The target is a nuclear transport factor 2 family protein from Bacteroidota. Its site spans helices, strands and loops, and the binder is a nanobody, numbered sequentially rather than by an antibody scheme. All structures and outcomes here are computed predictions, untested by experiment.

Target sequence: MATNTHLLKKISEEFAKGNLEFSRDYLADDVKWSILGNDTIIGKEQVLEVSKMLQLQSFPVITIKNVVSEGDFVIVESTGEAKTKNGKPYNQTYCDVFWFNNENLQEITTYLDTVLIKEALADS

Starting nanobody: QVKLEESGGGLVQAGGSLRLSCAASGRILSHEVMGWFRQTPGKERELVAAINWSSGRTHYADSVKGRFTISRDNAKSTVYLQMNSLKPEDTAVYYCAAVRGYGTLIYWGPGTQVTVSS

This is the structural model for those sequences.
């Protein structure tokens, strides 16, 4: 299933980079997206709407580090680079776990350093 | 913490206008996005409009383009939604939302009811 694996990785990488135009056709109608520190987002339209709002922000620059797949799972490790308003580095690390039912993206869990966010907001 | 307070909701006839306000208490949020979602009973919240605080870049749902305008007042730490040419299908609870923490923290206001009568 090399073609299927390549597609699942591509869907996951594009989602992790915030390119939901590629990923939208693969979202399950009842998809769940859990971002650590937030309520779980449920539903295809809800995921797309929240993502659009998030993308209006001056986002950290995302760099994919590693992409690993096993069975119906893809894991994407990435970094996000930005500066705080005081000019200090904000260097976030993300781990996104994607679970697929066939080619339908069913669950997404995003892990990140919540302490880094708390510290960056306190510096403001 | 960010506290969000909406105002300006109410009852209006179709074709009319309303202006919603959302005041963010505390501080100027140059790295933040603020916006409006709406929700009808039994449905998920949908994004209506959003604005990037520093750049002024906006986004609108297709259903409101040309009728609604989002804007901000930096001095008052307030975002506005000017709603013109209102239709009965615009009836909903409108929620102010703000994104902080480099895109990871989402805050919601308590909501304000907008009712558009035929």
């Amino acid at each position: 299933m090399a073609t299927n694996t390549h597609l699942l990785k591509k869907i996951s990488e594009e989602f992790a980079k915030g390119n939901l135009e590629f990923s939208r056709d693969y979202l399950a109608d009842d998809v769940k997206w859990s971002i650590l520190g937030n309520d779980t987002i449920i539903g295809k339209e809800q995921v797309l709407e929240v993502s659009k709002m998030l993308q209006l922000q001056s986002f950290p620059v995302i760099t994919i580090k590693n992409v690993v797949s096993e069975g119906d799972f893809v894991i994407v490790e990435s970094t996000g680079e930005a500066k705080t308003k005081n000019g200090k580095p904000y260097n976030q690390t993300y781990c996104d776990v994607f679970w697929f039912n066939n080619e339908n993206l069913q669950e997404i869990t995003t892990y990140l350093d919540t302490v880094l966010i708390k510290e960056a907001l306190a510096d403001s | 913490q960010v506290k969000l307070e909406e105002s300006g909701g109410g009852l209006v006839q179709a074709g009319g206008s309303l202006r919603l306000s959302c005041a963010a208490s505390g501080r100027i949020l140059s790295h933040e996005v603020m916006g409006w979602f709406r929700q009808t009973p039994g449905k998920e919240r949908e994004l209506v409009a959003a604005i990037n605080w520093s750049s002024g870049r906006t986004h609108y749902a297709d259903s409101v383009k040309g009728r609604f305008t989002i804007s901000r007042d930096n001095a008052k730490s307030t975002v506005y939604l000017q709603m013109n040419s209102l239709k009965p299908e615009d009836t909903a609870v409108y929620y102010c939302a703000a994104v902080r923490g480099y895109g990871t923290l989402i805050y919601w206001g308590p909501g304000t009811q907008v009712t558009v009568s035929s």

Substitutions are always in the binder, and are carried forward only where stated.

## Variant 1

Leu29 has no steady partner, while Val99 rests against target Met53 and Leu54 and hydrogen-bonds to Gln57. How should L29D/V99A bind relative to the start?

Binding is likely improved, and this becomes the running best. Asp29 gains a backbone hydrogen bond to target Lys85, and Ala99 keeps only its backbone bond. An acid near lysine may help, though neither substitution is tested alone.

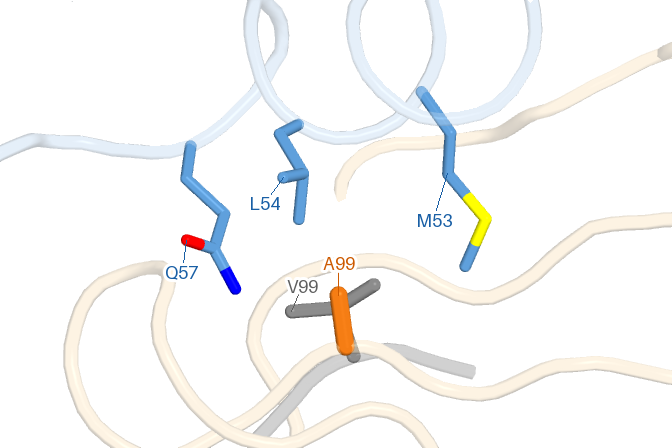
V99A, with the old side chain gray, the new orange, and target Met53, Leu54 and Gln57 blue. In every panel, a dashed line is a polar contact in that particular model; the description keeps to bonds found in a majority of the models.

## Variant 2

Leu105 touches target Ile117, and Ile106 meets Asn38 and Leu54. What does L105K/I106V do to affinity?

It reduces predicted affinity. Lys105 makes a backbone hydrogen bond to target Asn38, and Val106 touches Val50. Both probably bury less nonpolar surface.

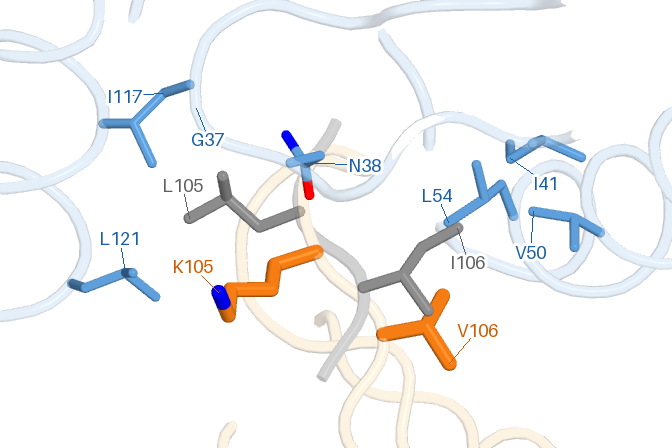
L105K/I106V with target Asn38, Val50, Leu54 and Ile117.

## Variant 3

Thr58 grazes target Leu56, and Arg100 leans on Leu121. Will the target be bound less tightly after T58I/R100D?

No, more tightly in the prediction, so both are kept. Ile58 has no steady partner and Asp100 still meets target Leu121, which explains little. New hydrogen bonds from binder Arg27 and Tyr102 may contribute.

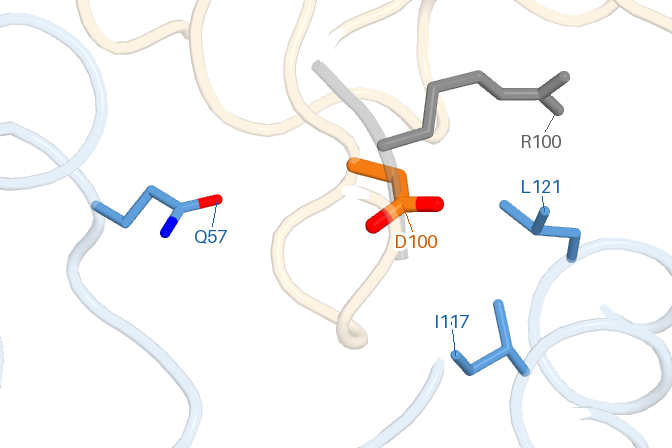
R100D with target Gln57, Ile117 and Leu121.

## Variant 4

Arg57 hydrogen-bonds to the target backbone at Gln55 and Leu56, and Gly101's backbone bonds to target Gln57. What is expected of R57Y/G101S?

Binding is likely impaired. Tyr57 makes no lasting contact and Ser101 only skims the target. Losing arginine's long hydrogen-bond donor is one plausible cause.

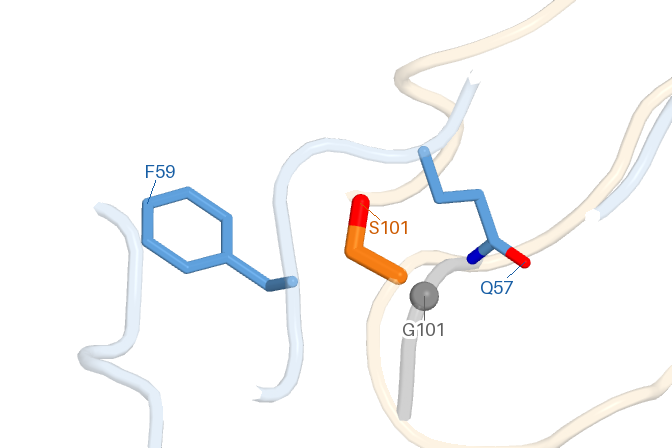
G101S with target Gln57 and Phe59.

## Variant 5

Arg27 bonds to the target backbone at Ala122 and Ser124, Ala97 touches target Met53, and Tyr102 covers the patch around Tyr90. How does R27I/A97G/Y102F affect affinity?

Predicted affinity falls. Ile27 trades its bonds for packing against target Leu121, Gly97 hardly reaches Met53, and Phe102 retains most of the patch. The lost bonds and methyl group may both matter.

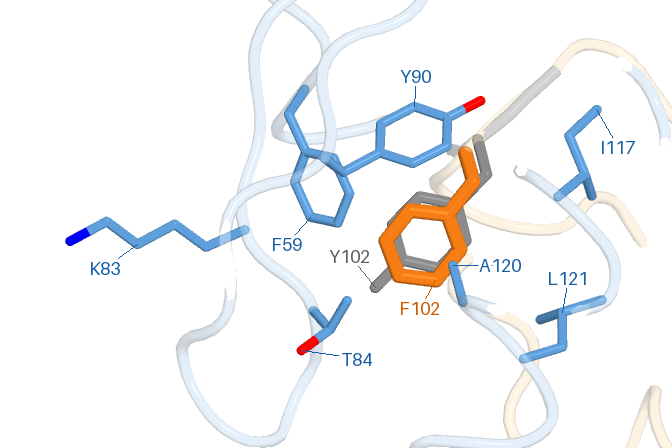
Y102F with target Phe59, Thr84, Tyr90 and Leu121.

## Variant 6

Glu32 contacts target Gln57 and Ser58, Ile51 grazes Leu56, and Tyr102 covers Thr84, Tyr90, Ile117, Ala120 and Leu121. Does E32Q/I51Q/Y102I loosen binding?

No, predicted binding tightens, and all three are kept. Gln32 hydrogen-bonds to the target backbone at Ser58 and Phe59, Gln51 stays marginal, and Ile102 holds just Tyr90 and Ile117. Unlike glutamate, glutamine can donate hydrogen bonds, which may suit this loop, although its share is not isolated.

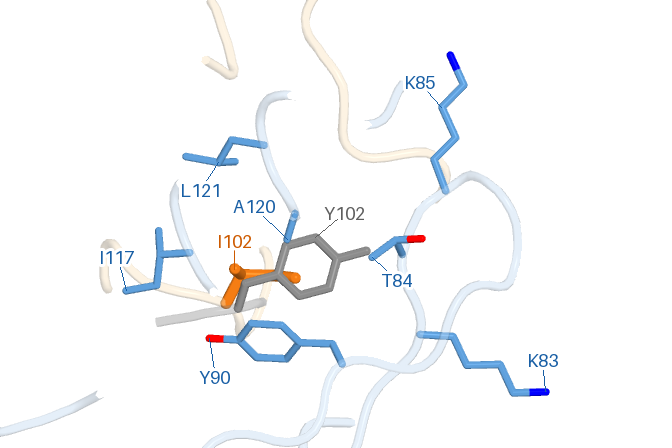
Y102I with target Thr84, Tyr90 and Ile117.

## Variant 7

Asn52 hydrogen-bonds to target Ser58 and the Leu56 backbone, and Ala97 touches Met53. How should N52K/A97V compare with the running best?

Binding is likely much impaired. Val97 still meets target Met53, but Lys52 keeps only the Ser58 bond, and binder Gln32 loses its loop bonds. Lysine may be too long here.

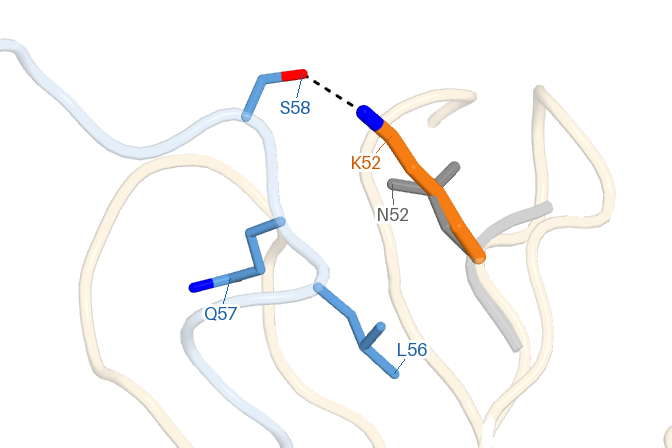
N52K with target Leu56 and Ser58, the old binder overlaid on the new pose.

## Variant 8

Arg27 now only brushes the target, near Lys85 and Ser124, while Ile106 lies against Val50 and Met53. What happens to affinity with R27S/I106G?

Predicted affinity drops sharply. Neither new residue holds a contact, and the binder shifts. Glycine probably strips away useful hydrophobic packing and loosens CDR3.

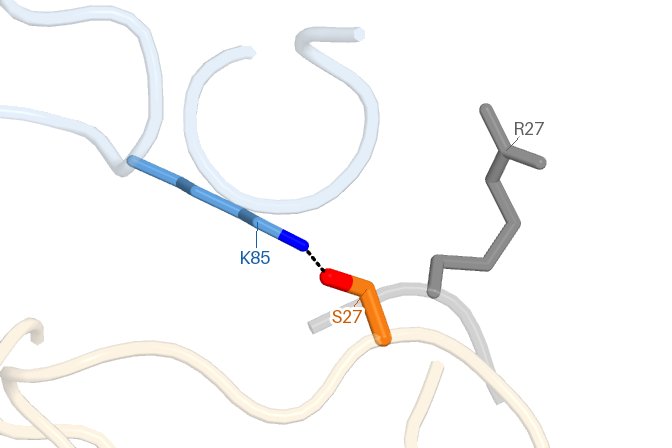
R27S with target Lys85, the old binder overlaid on the new pose.

## Variant 9

Beside the lightly engaged Arg27, Ile28 touches target Leu121. Will R27M/I28V weaken binding?

Yes, weaker binding is predicted. Both new residues lack steady partners, and the binder repositions. The shorter valine may fail to reach target Leu121.

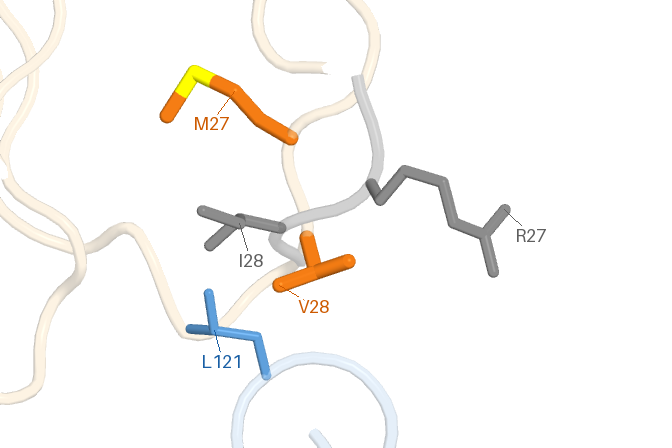
R27M/I28V with target Leu121, the old binder overlaid on the new pose.

## Variant 10

Val33 sits against target Met53, Leu56 and Gln57, and Ile106 against Val50 and Met53. What outcome is expected for V33I/I106M?

Binding is likely far poorer. Both keep their partners, and Met106 adds target Asn38 and Leu54, yet binder Gln32 loses its loop bonds. Extra bulk may disturb an already snug fit.

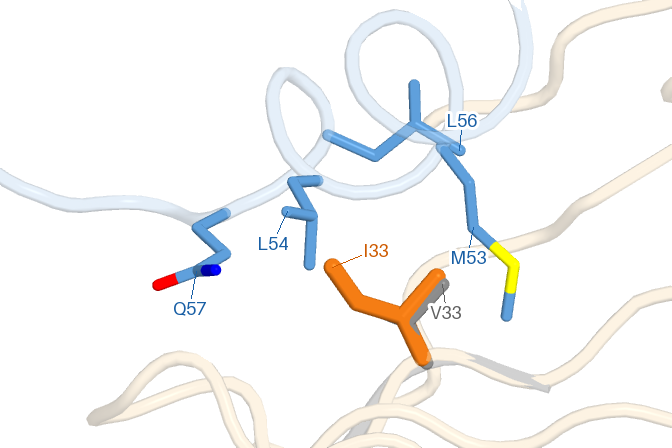
V33I with target Met53, Leu56 and Gln57, the old binder overlaid on the new pose.

## Variant 11

Asn52 and Arg57 bond to the target backbone at Leu56 and Gln55 respectively, and Ala98 grazes Met53. What does N52W/R57K/A98F do to affinity?

It greatly reduces predicted affinity. The binder cannot be placed reliably, so its contacts are unknown. Aromatic crowding and lost hydrogen bonds are possible causes.

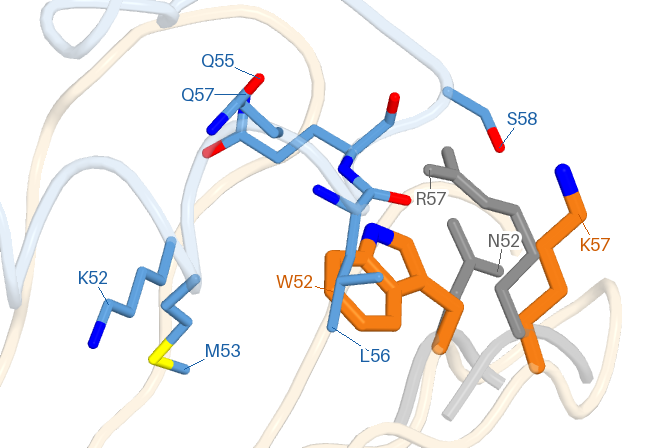
N52W/R57K overlaid on the earlier pose, with target Gln55, Leu56 and Ser58.

## Variant 12

Gly35 and Gln51 lie just within reach of target Met53 and Leu56 respectively. Is the target held less tightly after G35D/Q51N?

Yes, far less tightly by prediction, and no dependable arrangement emerges. Aspartate may force a charge into a cramped, nonpolar space.

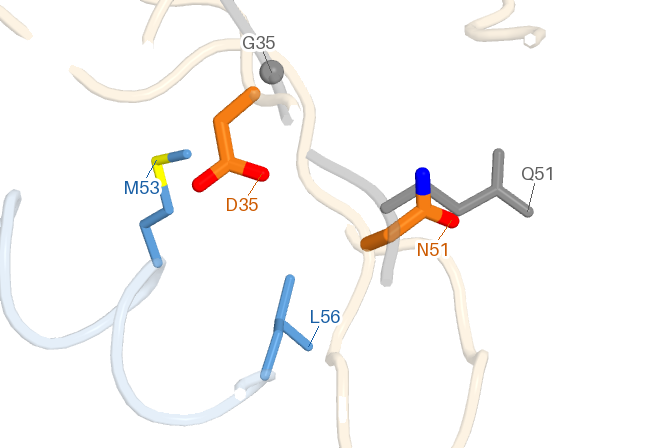
G35D/Q51N overlaid on the earlier pose, with target Met53 and Leu56.

## Variant 13

Asp29 touches target Lys85, and Ala99 touches Gln57. How should D29S/A99R fare?

Binding is likely impaired. Ser29 scarcely reaches target Lys85, while Arg99 meets Leu54 and hydrogen-bonds to Gln57. Binder Ile102 and Leu105 lose contacts, suggesting that arginine displaces CDR3.

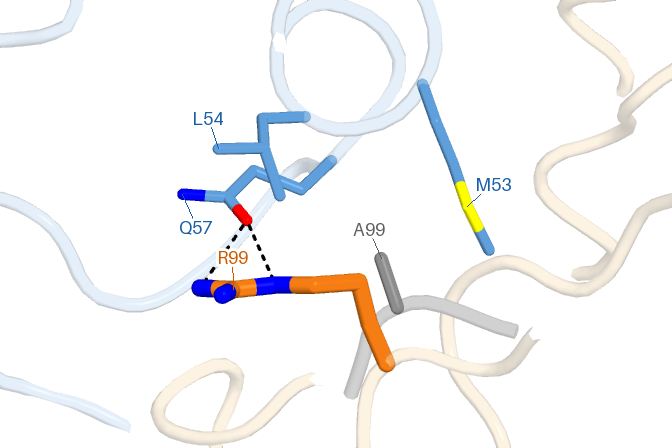
A99R with target Met53, Leu54 and Gln57.

## Variant 14

Ile102 holds target Tyr90 and Ile117, Thr104 skims Asn38 and Asp39, and Leu105 covers Trp33, Ile35 and Ile41. How does I102Y/T104R/L105K change affinity?

Predicted affinity falls steeply. Tyr102 spreads wider and Arg104 reaches target Ile35 and Tyr94, but Lys105 disengages. Its charge probably suits the hydrophobic strands poorly, consistent with variant 2.

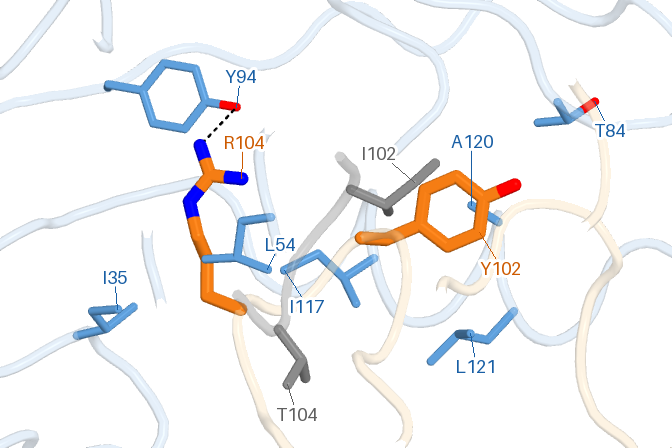
I102Y/T104R with target Ile35, Tyr94 and Ile117.

## Variant 15

Gln32 bonds to the target backbone at Ser58 and Phe59, with Ile102 on Tyr90 and Thr104 near Asn38. Will Q32D/I102Y/T104M loosen binding?

Yes, looser binding is expected. Asp32 loses those bonds, Tyr102 broadens its contacts, and Met104 takes target Trp33 and Ile35 from binder Leu105. Aspartate's short reach and lack of a donor may contribute.

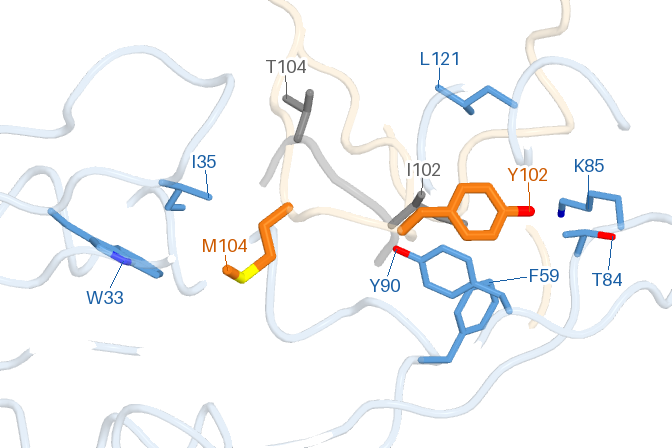
I102Y/T104M with target Trp33, Ile35 and Tyr90.

## Variant 16

Arg27 brushes target Lys85, Gly101 skims Phe59 and its neighbours, and Ile102 holds Tyr90 and Ile117. What is expected of R27K/G101R/I102V?

Binding is likely poorer. Lys27 touches target Ser124 but sits near Lys85, Arg101 gains no firm contact, and Val102 retains only packing against Tyr90. Charge repulsion and a smaller side chain at 102 could both hurt.

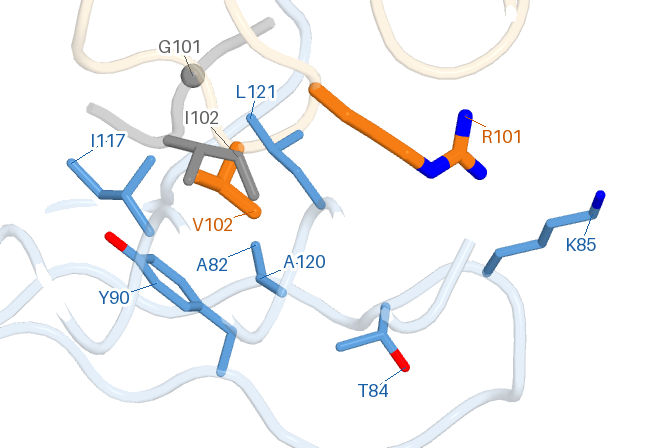
G101R/I102V with target Lys85, Tyr90 and Ile117.

## Variant 17

Asp29 rests against target Lys85, which Arg27 only brushes. What does R27K/D29E do to affinity?

It lowers predicted affinity. Lys27 grazes target Ser124 and Glu29 forms a salt bridge with Lys85, but binder Gln32 loses its hold on Gln57 and Phe59. That loss may outweigh the bridge.

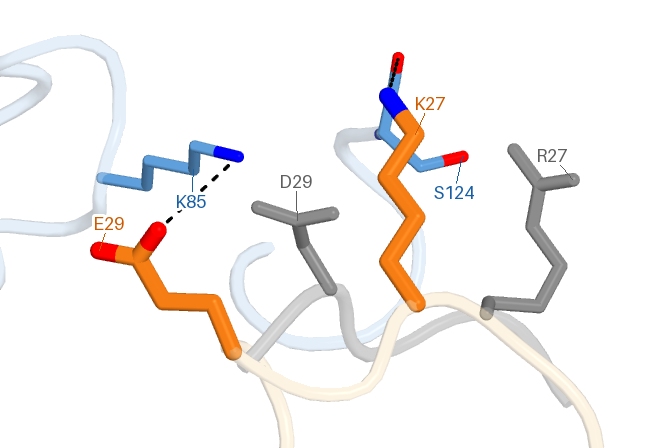
R27K/D29E with target Lys85 and Ser124, the old binder overlaid on the new pose.

## The overall best

Variant 6, carrying L29D/E32Q/I51Q/T58I/V99A/R100D/Y102I, is predicted to bind far better than the start, with a confidently modelled interface.

Final sequence: QVKLEESGGGLVQAGGSLRLSCAASGRIDSHQVMGWFRQTPGKERELVAAQNWSSGRIHYADSVKGRFTISRDNAKSTVYLQMNSLKPEDTAVYYCAAADGIGTLIYWGPGTQVTVSS

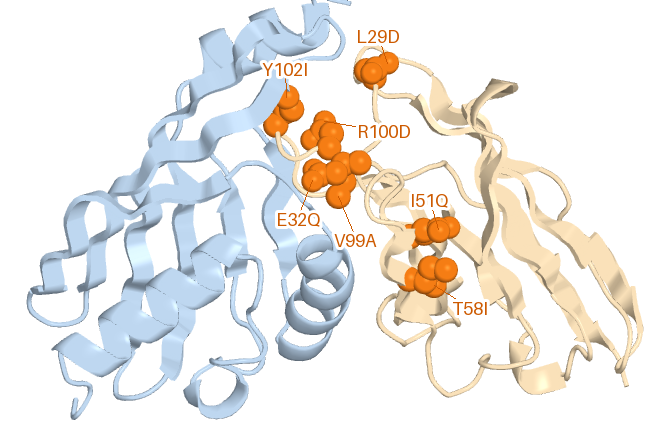
The final complex, with the target pale blue, the binder pale orange and substituted side chains as orange spheres.

## What this target wants

The predictions favor closely fitted hydrophobic side chains around target Met53, supplied by binder Val33, Phe37, Leu47, Ala97 and Ile106. They also favor aliphatic residues at binder 28, 102 and 105, facing target Leu121, Tyr90 and the strands around Ile35 respectively.

Along the target backbone from Gln55 to Phe59, they favor hydrogen-bond donors of suitable reach: binder Gln32, Asn52 and Arg57. Binder Asp29 lies against target Lys85, and every variant replacing binder Arg27 fares worse, despite its light final contacts.

The predictions discourage charge at binder 35 and 105, added bulk at 33, 52 and 97 to 99, and resizing Ile106. Because substitutions always come in groups, each of these preferences remains an inference.